Engineer: A tyrosine on a loop, just ahead of a valine-rich stretch of strand, marks this site on a GCN5-related N-acetyltransferase from Nostoc. The binder is a helical minibinder of 69 residues.

The target sequence is: MEFQLRQANKDDWDFIWSLRVVTMKDMIAQSYGWDENIQRSYAQESLTGKLILVYGVAVGVITFSDWGEQLHLTWLAIVPQMQRQGLGSNLIQYCQQQATKLGKPLTLQVLRNNPAVSLYRRFGFEISEQNTSDKCKDARLMRW

The starting design is: QSKAEAMLQAMQEFLRALNSEETKEALSEEDRRALKRKFNRAFSEGDQEEMRRVTREFRALLERRRARQ

Co-folded model of the target and the binder:
């Protein structure tokens, strides 16, 4: 499934926030708890990211941070009805290609209860053995 | 035809209609943005019934605005 990327802007806020709630709320509530103010703050960071488009329709968000020594995937999310269509795999491969172009490892954080952990492992990500952040004790750092 | 493909096609058709010259002449940018926000939210939530409701809202608003011209 082909996709395009578009720079996010403030008019995309309602989509980004709805996407955050739909894809993250249950997992976060089961982990460290859902605080709407904190989660809105995280979603606002994605206004600096890119929308994932399929046939001109926004279906997800992807946000990178270049940490100098590594490329960090801050958030990758796709609306539920577009999941399990091969789009997630294509997006992971796109992320790996960006890291390869930069000559940098690719990292991400994932909640322990997130089923996407198995998908990342299939693409060669490995769990880092030292993830001790007080804010995200239930999250794992994964590296490719 | 999967549910995902049907919902994607519905969104494409909605956006095409919302951005048409006929709609731009009949509805304000504010009205078009409000409809777009509602439709995008319904799409992201996978809510086909709400997508249909927003489409009906769009058609009703078009009829009201054209009747005033």
């Amino acid at each position: 499934m082909e996709f395009q990327l578009r720079q996010a802007n403030k008019d995309d806020w309602d989509f980004i926030w709805s996407l955050r709630v739909v894809t993250m709320k249950d997992m976060i509530a089961q982990s460290y708890g859902w605080d709407e103010n904190i989660q809105r703050s995280y979603a606002q960071e994605s206004l600096t990211g890119k929308l994932i488009l399929v046939y001109g329709v926004a279906v997800g968000v992807i946000t990178f941070s270049d940490w100098g020594e590594q490329l960090h995937l801050t958030w990758l999310a796709i609306v539920p009805q577009m999941q399990r269509q091969g789009l997630g795999s294509n997006l992971i491969q796109y992320c790996q290609q960006q890291a390869t172009k930069l000559g940098k490892p690719l990292t991400l954080q994932v909640l322990r209860n997130n089923p996407a952990v198995s998908l990342y492992r299939r693409f060669g990500f490995e769990i880092s053995e030292q993830n001790t952040s007080d804010k995200c004790k239930d999250a794992r750092l994964m590296r490719w | 035809q999967s549910k995902a493909e049907a919902m994607l096609q519905a969104m494409q058709e909605f956006l095409r209609a919302l951005n048409s010259e006929e709609t731009k002449e009949a509805l304000s940018e504010e009205d078009r943005r409000a409809l777009k926000r509602k439709f995008n939210r319904a799409f992201s939530e996978g809510d086909q019934e709400e997508m249909r409701r927003v489409t009906r809202e769009f058609r009703a608003l078009l009829e009201r605005r054209r009747a005033r011209q």

How do the two meet?

Analyst: Every structure and outcome here is computed, with effects reflecting how a predicted interface scores, and none is confirmed by experiment. From the binder's first helix, Met7 rests on target Gln81, Leu8 on Tyr55 and Val57, and Met11 on Val57, while Gln12 lies against Tyr55 and hydrogen-bonds to its backbone.

From the binder's third helix, Arg37 forms a salt bridge with target Asp14. Phe43 covers Val57 and Val59, and its backbone hydrogen-bonds to Gln81. Ser44 touches Phe15 and hydrogen-bonds to Ser18, and Glu45 leans on Val22.

Engineer: Each round is compared with the baseline, the best design so far, and substitutions are always in the binder. What does p.Leu8Gln do?

Analyst: It ranks about the same, so the baseline stays. Leucine lies against target Tyr55 and Val57, whereas the polar glutamine variant has no reliably predicted arrangement. The contacts cannot explain the tie, which is weak evidence that glutamine fits here.

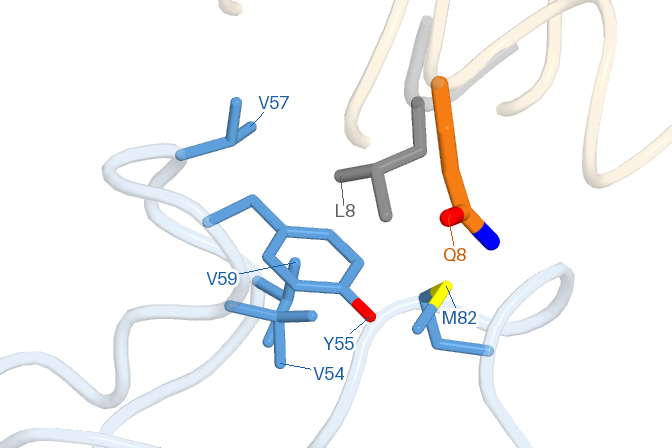
p.Leu8Gln laid onto the earlier pose near target Tyr55, Val57 and Met82, with the old side chain gray, the new one orange and target residues blue. Here and below, any dashes link polar atoms that lie close in one sampled model; some don't hold up in repeat predictions, and the text doesn't count them.

Engineer: What about p.Ala4Arg, near the start of the first helix?

Analyst: That is inferior by the score. Alanine only grazes target Gln81, Met82 and Gln85, and with arginine the binder's placement becomes uncertain. A long, charged side chain may be hard to accommodate where a methyl group already reaches the target.

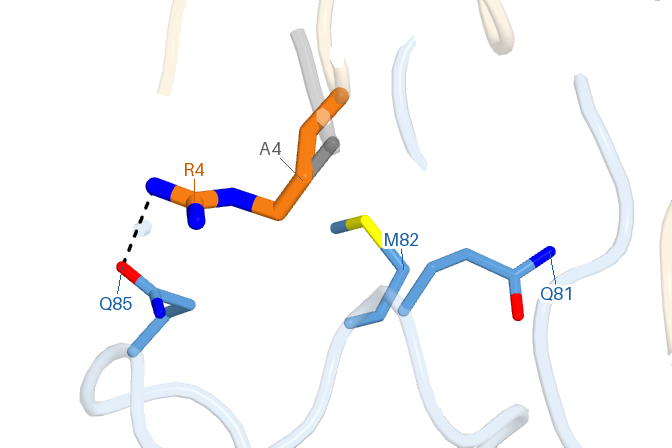
p.Ala4Arg beside target Gln81, Met82 and Gln85.

Engineer: How does p.Phe43Leu fare in the third helix?

Analyst: It is predicted to be damaging. The phenylalanine ring spans target Val57 and Val59, and the leucine variant yields no dependable pose. Leucine is also nonpolar and keeps the same backbone atoms, so the likely loss is the ring's size and flat shape.

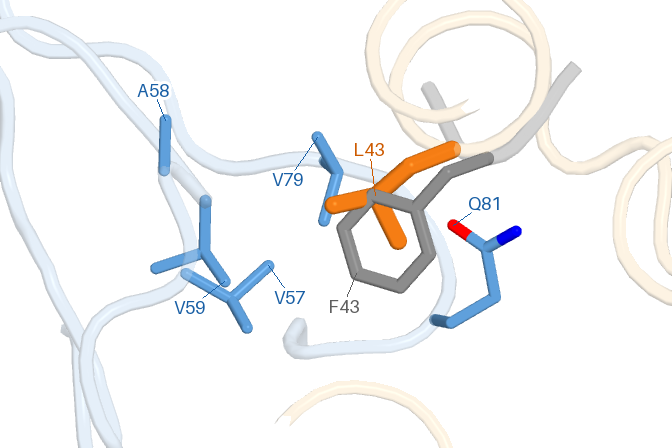
p.Phe43Leu with target Val57, Val59, Val79 and Gln81.

Engineer: And its neighbour, with p.Ser44Asp?

Analyst: This ranks worse. Serine touches target Phe15 and hydrogen-bonds to Ser18, but the aspartate variant cannot be placed with confidence. With Leu19 and Val79 also nearby, the surroundings are largely nonpolar, and a carboxylate would probably shed water there without adequate compensation.

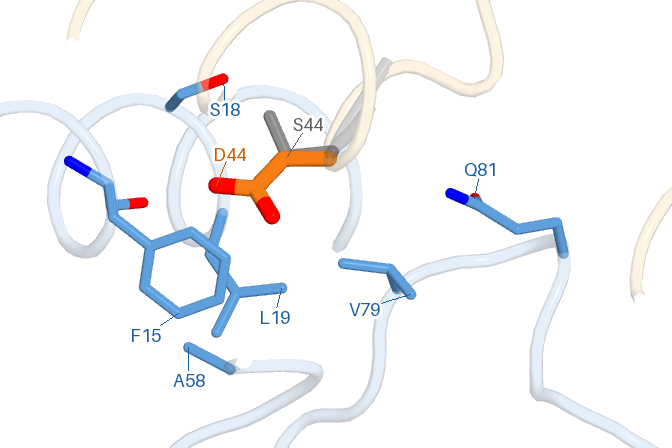
p.Ser44Asp laid onto the earlier pose among target Phe15, Ser18, Leu19 and Val79.

Engineer: What happens in the first helix with p.Leu8Phe?

Analyst: The variant is inferior by the score. Leucine's fit against target Tyr55 and Val57 gives way to an uncertain pose. A rigid ring may be awkward in this space, though there are no trustworthy new contacts to show it.

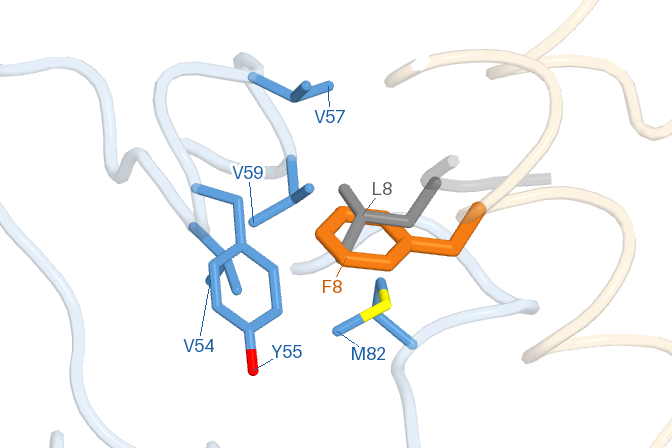
p.Leu8Phe near target Val54, Tyr55, Val57 and Met82.

Engineer: And p.Leu8Met at the same position?

Analyst: It is predicted to be tolerated, with no clear gain, so leucine stays. The flexible methionine keeps target Tyr55 and Val57 and also reaches Val54, Val59 and Met82. Touching more residues does not by itself improve a design's ranking.

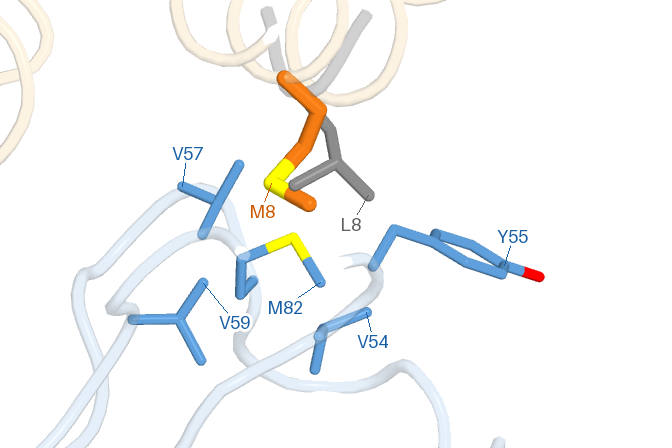
p.Leu8Met with target Val54, Tyr55, Val57, Val59 and Met82.

Engineer: What does the round with p.Ser44Val show?

Analyst: It ranks far better and becomes the baseline. Serine's hydrogen bond to target Ser18 disappears, but valine nestles against Phe15, Ser18, Leu19, Val22 and Val79. The inference is that this is a hydrophobic pocket which serine underfills, and that burying a small branched hydrocarbon is worth more than the hydrogen bond. That also fits the poor showing of aspartate.

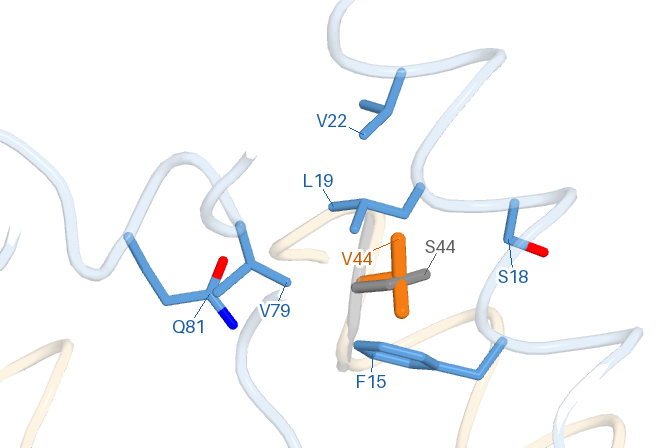
p.Ser44Val among target Phe15, Ser18, Leu19, Val22 and Val79.

Engineer: With Val44 in place, how does p.Leu8Phe do?

Analyst: It ranks worse here too. Leucine in this baseline touches target Tyr55, Val57 and Met82, and the ring keeps those and adds Val54. Elsewhere, binder Ala4 and Phe43 settle against target Gln81, and binder Leu15 against Val57. However, Met7 leaves Gln81, and Gln12 loses its hydrogen bond to the Tyr55 backbone. The ring seems to fit only by disturbing its neighbours on the helix.

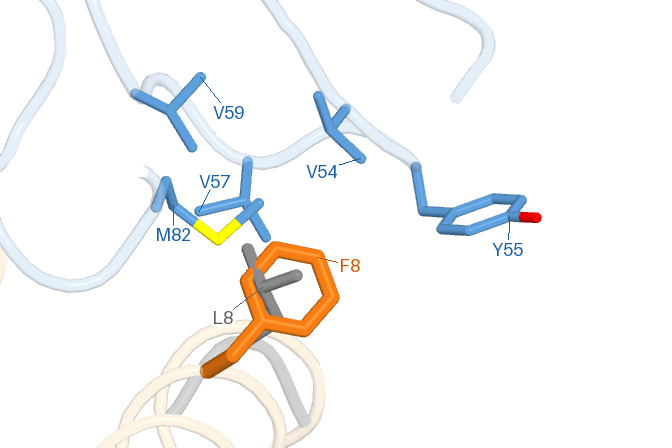
p.Leu8Phe in the Val44 design, beside target Val54, Tyr55, Val57 and Met82.

Engineer: One helical turn along, what about p.Gln12Arg?

Analyst: It is level by the score and is not carried forward. Arginine preserves glutamine's hydrogen bond to the backbone of target Tyr55 and lays its chain against Tyr55 and Val57. Meanwhile, binder Arg37 loses its close packing with Asp14. Either side chain can donate a hydrogen bond, which may be what counts here.

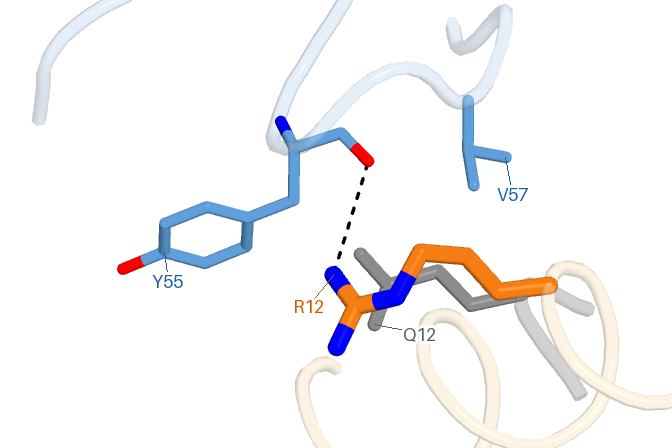
p.Gln12Arg next to target Tyr55 and Val57.

Engineer: Does p.Gln1Leu, at the binder's amino terminus, change anything?

Analyst: It is predicted to be neutral, and the baseline holds. Neither glutamine nor leucine makes lasting contact with the target from this loose end, so the added hydrophobicity presumably has nothing to work on.

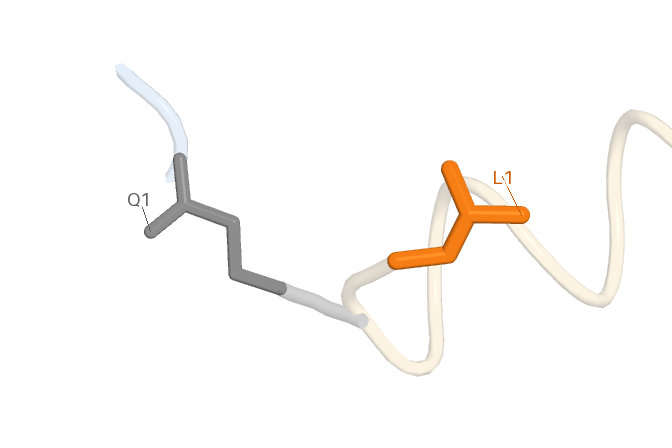
p.Gln1Leu, with the old binder laid onto the new pose and no target residue close enough to draw.

Engineer: What is the result of p.Leu8Arg?

Analyst: It is predicted to be damaging. Arginine abandons leucine's contacts with target Tyr55 and Val57, lying instead against Met82 and Gln85 and hydrogen-bonding to the Gln81 backbone. The whole binder shifts. Its Ala4 meets target Gln81, its Leu15 meets Val57, and its Asn40 hydrogen-bonds to the Ala58 backbone.

In exchange, Gln12 loses its hydrogen bond to target Tyr55, and Arg37 loses both its packing and its salt bridge with Asp14. The charged group plausibly seeks more polar surroundings, at the expense of anchors on both helices.

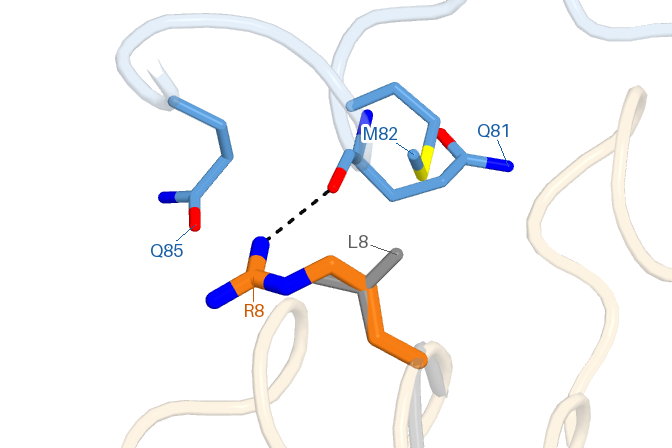
p.Leu8Arg with target Gln81, Met82 and Gln85, the old binder laid onto the new pose.

Engineer: How about p.Gln12Phe, beside the target's tyrosine?

Analyst: That ranks worse. Glutamine's hydrogen bond to the backbone of target Tyr55 is gone, and the ring merely brushes Tyr55 and Val57. Since arginine keeps both the bond and the ranking, the missing donor is the likely cause.

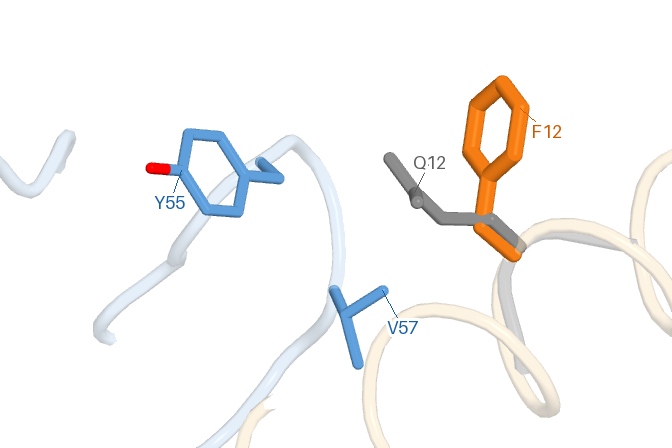
p.Gln12Phe beside target Tyr55 and Val57.

Engineer: What does p.Gly46Lys do in the loop after the third helix?

Analyst: It is inferior by the score. Glycine hardly reaches target Gln81, while lysine rests against it. Binder Phe43 also gains packing on Gln81, and Gln12 on Tyr55, but Val44 loses touch with Leu19. The lysine may unsettle Val44 in its pocket, or the turn may need backbone angles that suit glycine.

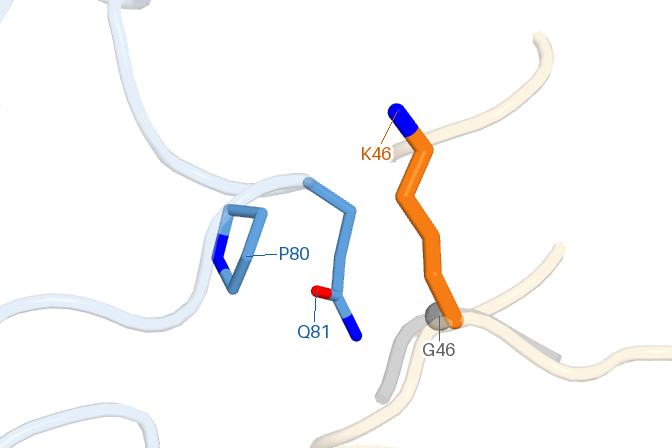
p.Gly46Lys near target Pro80 and Gln81.

Engineer: And p.Asn40Glu, within the third helix?

Analyst: It is superior by the score and joins Val44 in the baseline. Asparagine has no persistent target contact, whereas the longer glutamate lies against target Phe15. No new salt bridge appears, so the benefit may come from its methylene groups covering the ring. Glutamate also generally suits a helix better than asparagine does.

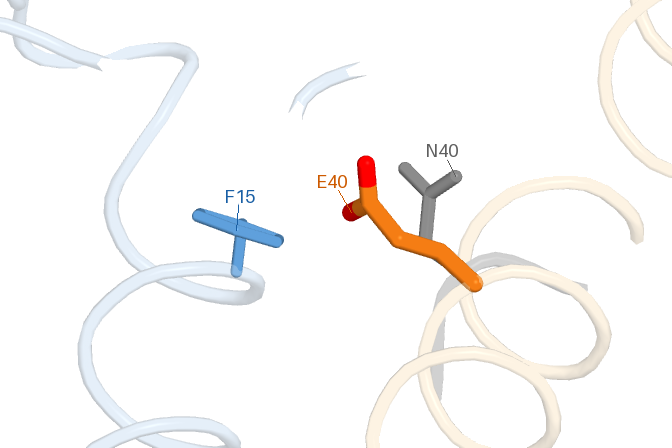
p.Asn40Glu beside target Phe15.

Engineer: On that baseline, how does p.Gln12Arg compare?

Analyst: Again it ranks about the same, and glutamine stays. Arginine retains the hydrogen bond to the Tyr55 backbone and adds packing on target Tyr55 and Val57, while binder Val44 loses contact with Val22. In both backgrounds, a local gain comes with a loss on the other helix.

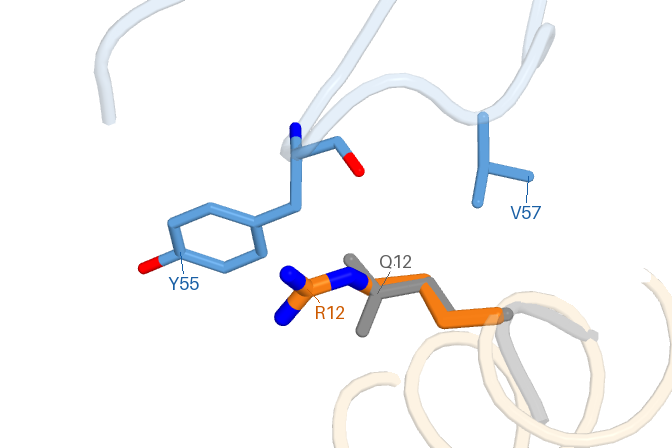
p.Gln12Arg in the Glu40 and Val44 design, next to target Tyr55 and Val57.

Engineer: What about p.Met11Ile in the first helix?

Analyst: The substitution is predicted to be damaging. Both side chains touch target Val57, so the local contact does not explain the drop. Binder Glu40 does lose its contact with Phe15, suggesting that the stiffer, beta-branched isoleucine alters how the helices sit on the target.

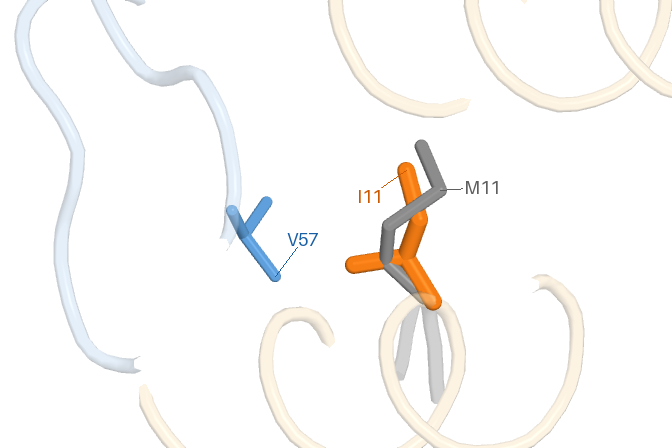
p.Met11Ile against target Val57.

Engineer: Which design comes out best overall?

Analyst: The one carrying p.Asn40Glu + p.Ser44Val. It ranks far better than the start, with the larger step coming from valine, and its interface is predicted with confidence.

Its sequence is: QSKAEAMLQAMQEFLRALNSEETKEALSEEDRRALKRKFERAFVEGDQEEMRRVTREFRALLERRRARQ

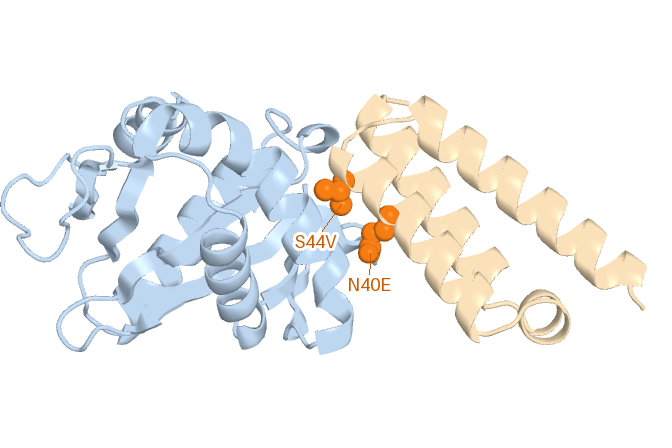
The final complex, with the target pale blue, the binder pale orange and the substituted Glu40 and Val44 side chains as orange spheres.

Engineer: So what does this target want from a binder?

Analyst: The predictions favor a nonpolar core on the binder's third helix: a small branched side chain at position 44, filling the pocket of target Phe15, Ser18, Leu19, Val22 and Val79, and an aromatic ring at 43 over Val57, Val59 and Val79. Beside them, Glu40 covers target Phe15, and Arg37, never itself varied, pairs with Asp14.

On the first helix, they favor leucine or methionine at 8 and methionine at 11 against target Val57, with Met7 resting on Gln81. Position 12 does best with a donor for the Tyr55 backbone, either glutamine or arginine.

They disfavor aspartate at 44, leucine at 43, phenylalanine at 8 or 12, arginine at 8, isoleucine at 11, and long basic side chains in place of Ala4 or Gly46. Added contacts appear to help most when they fill or border the pocket at target Phe15 and leave the existing anchors in place.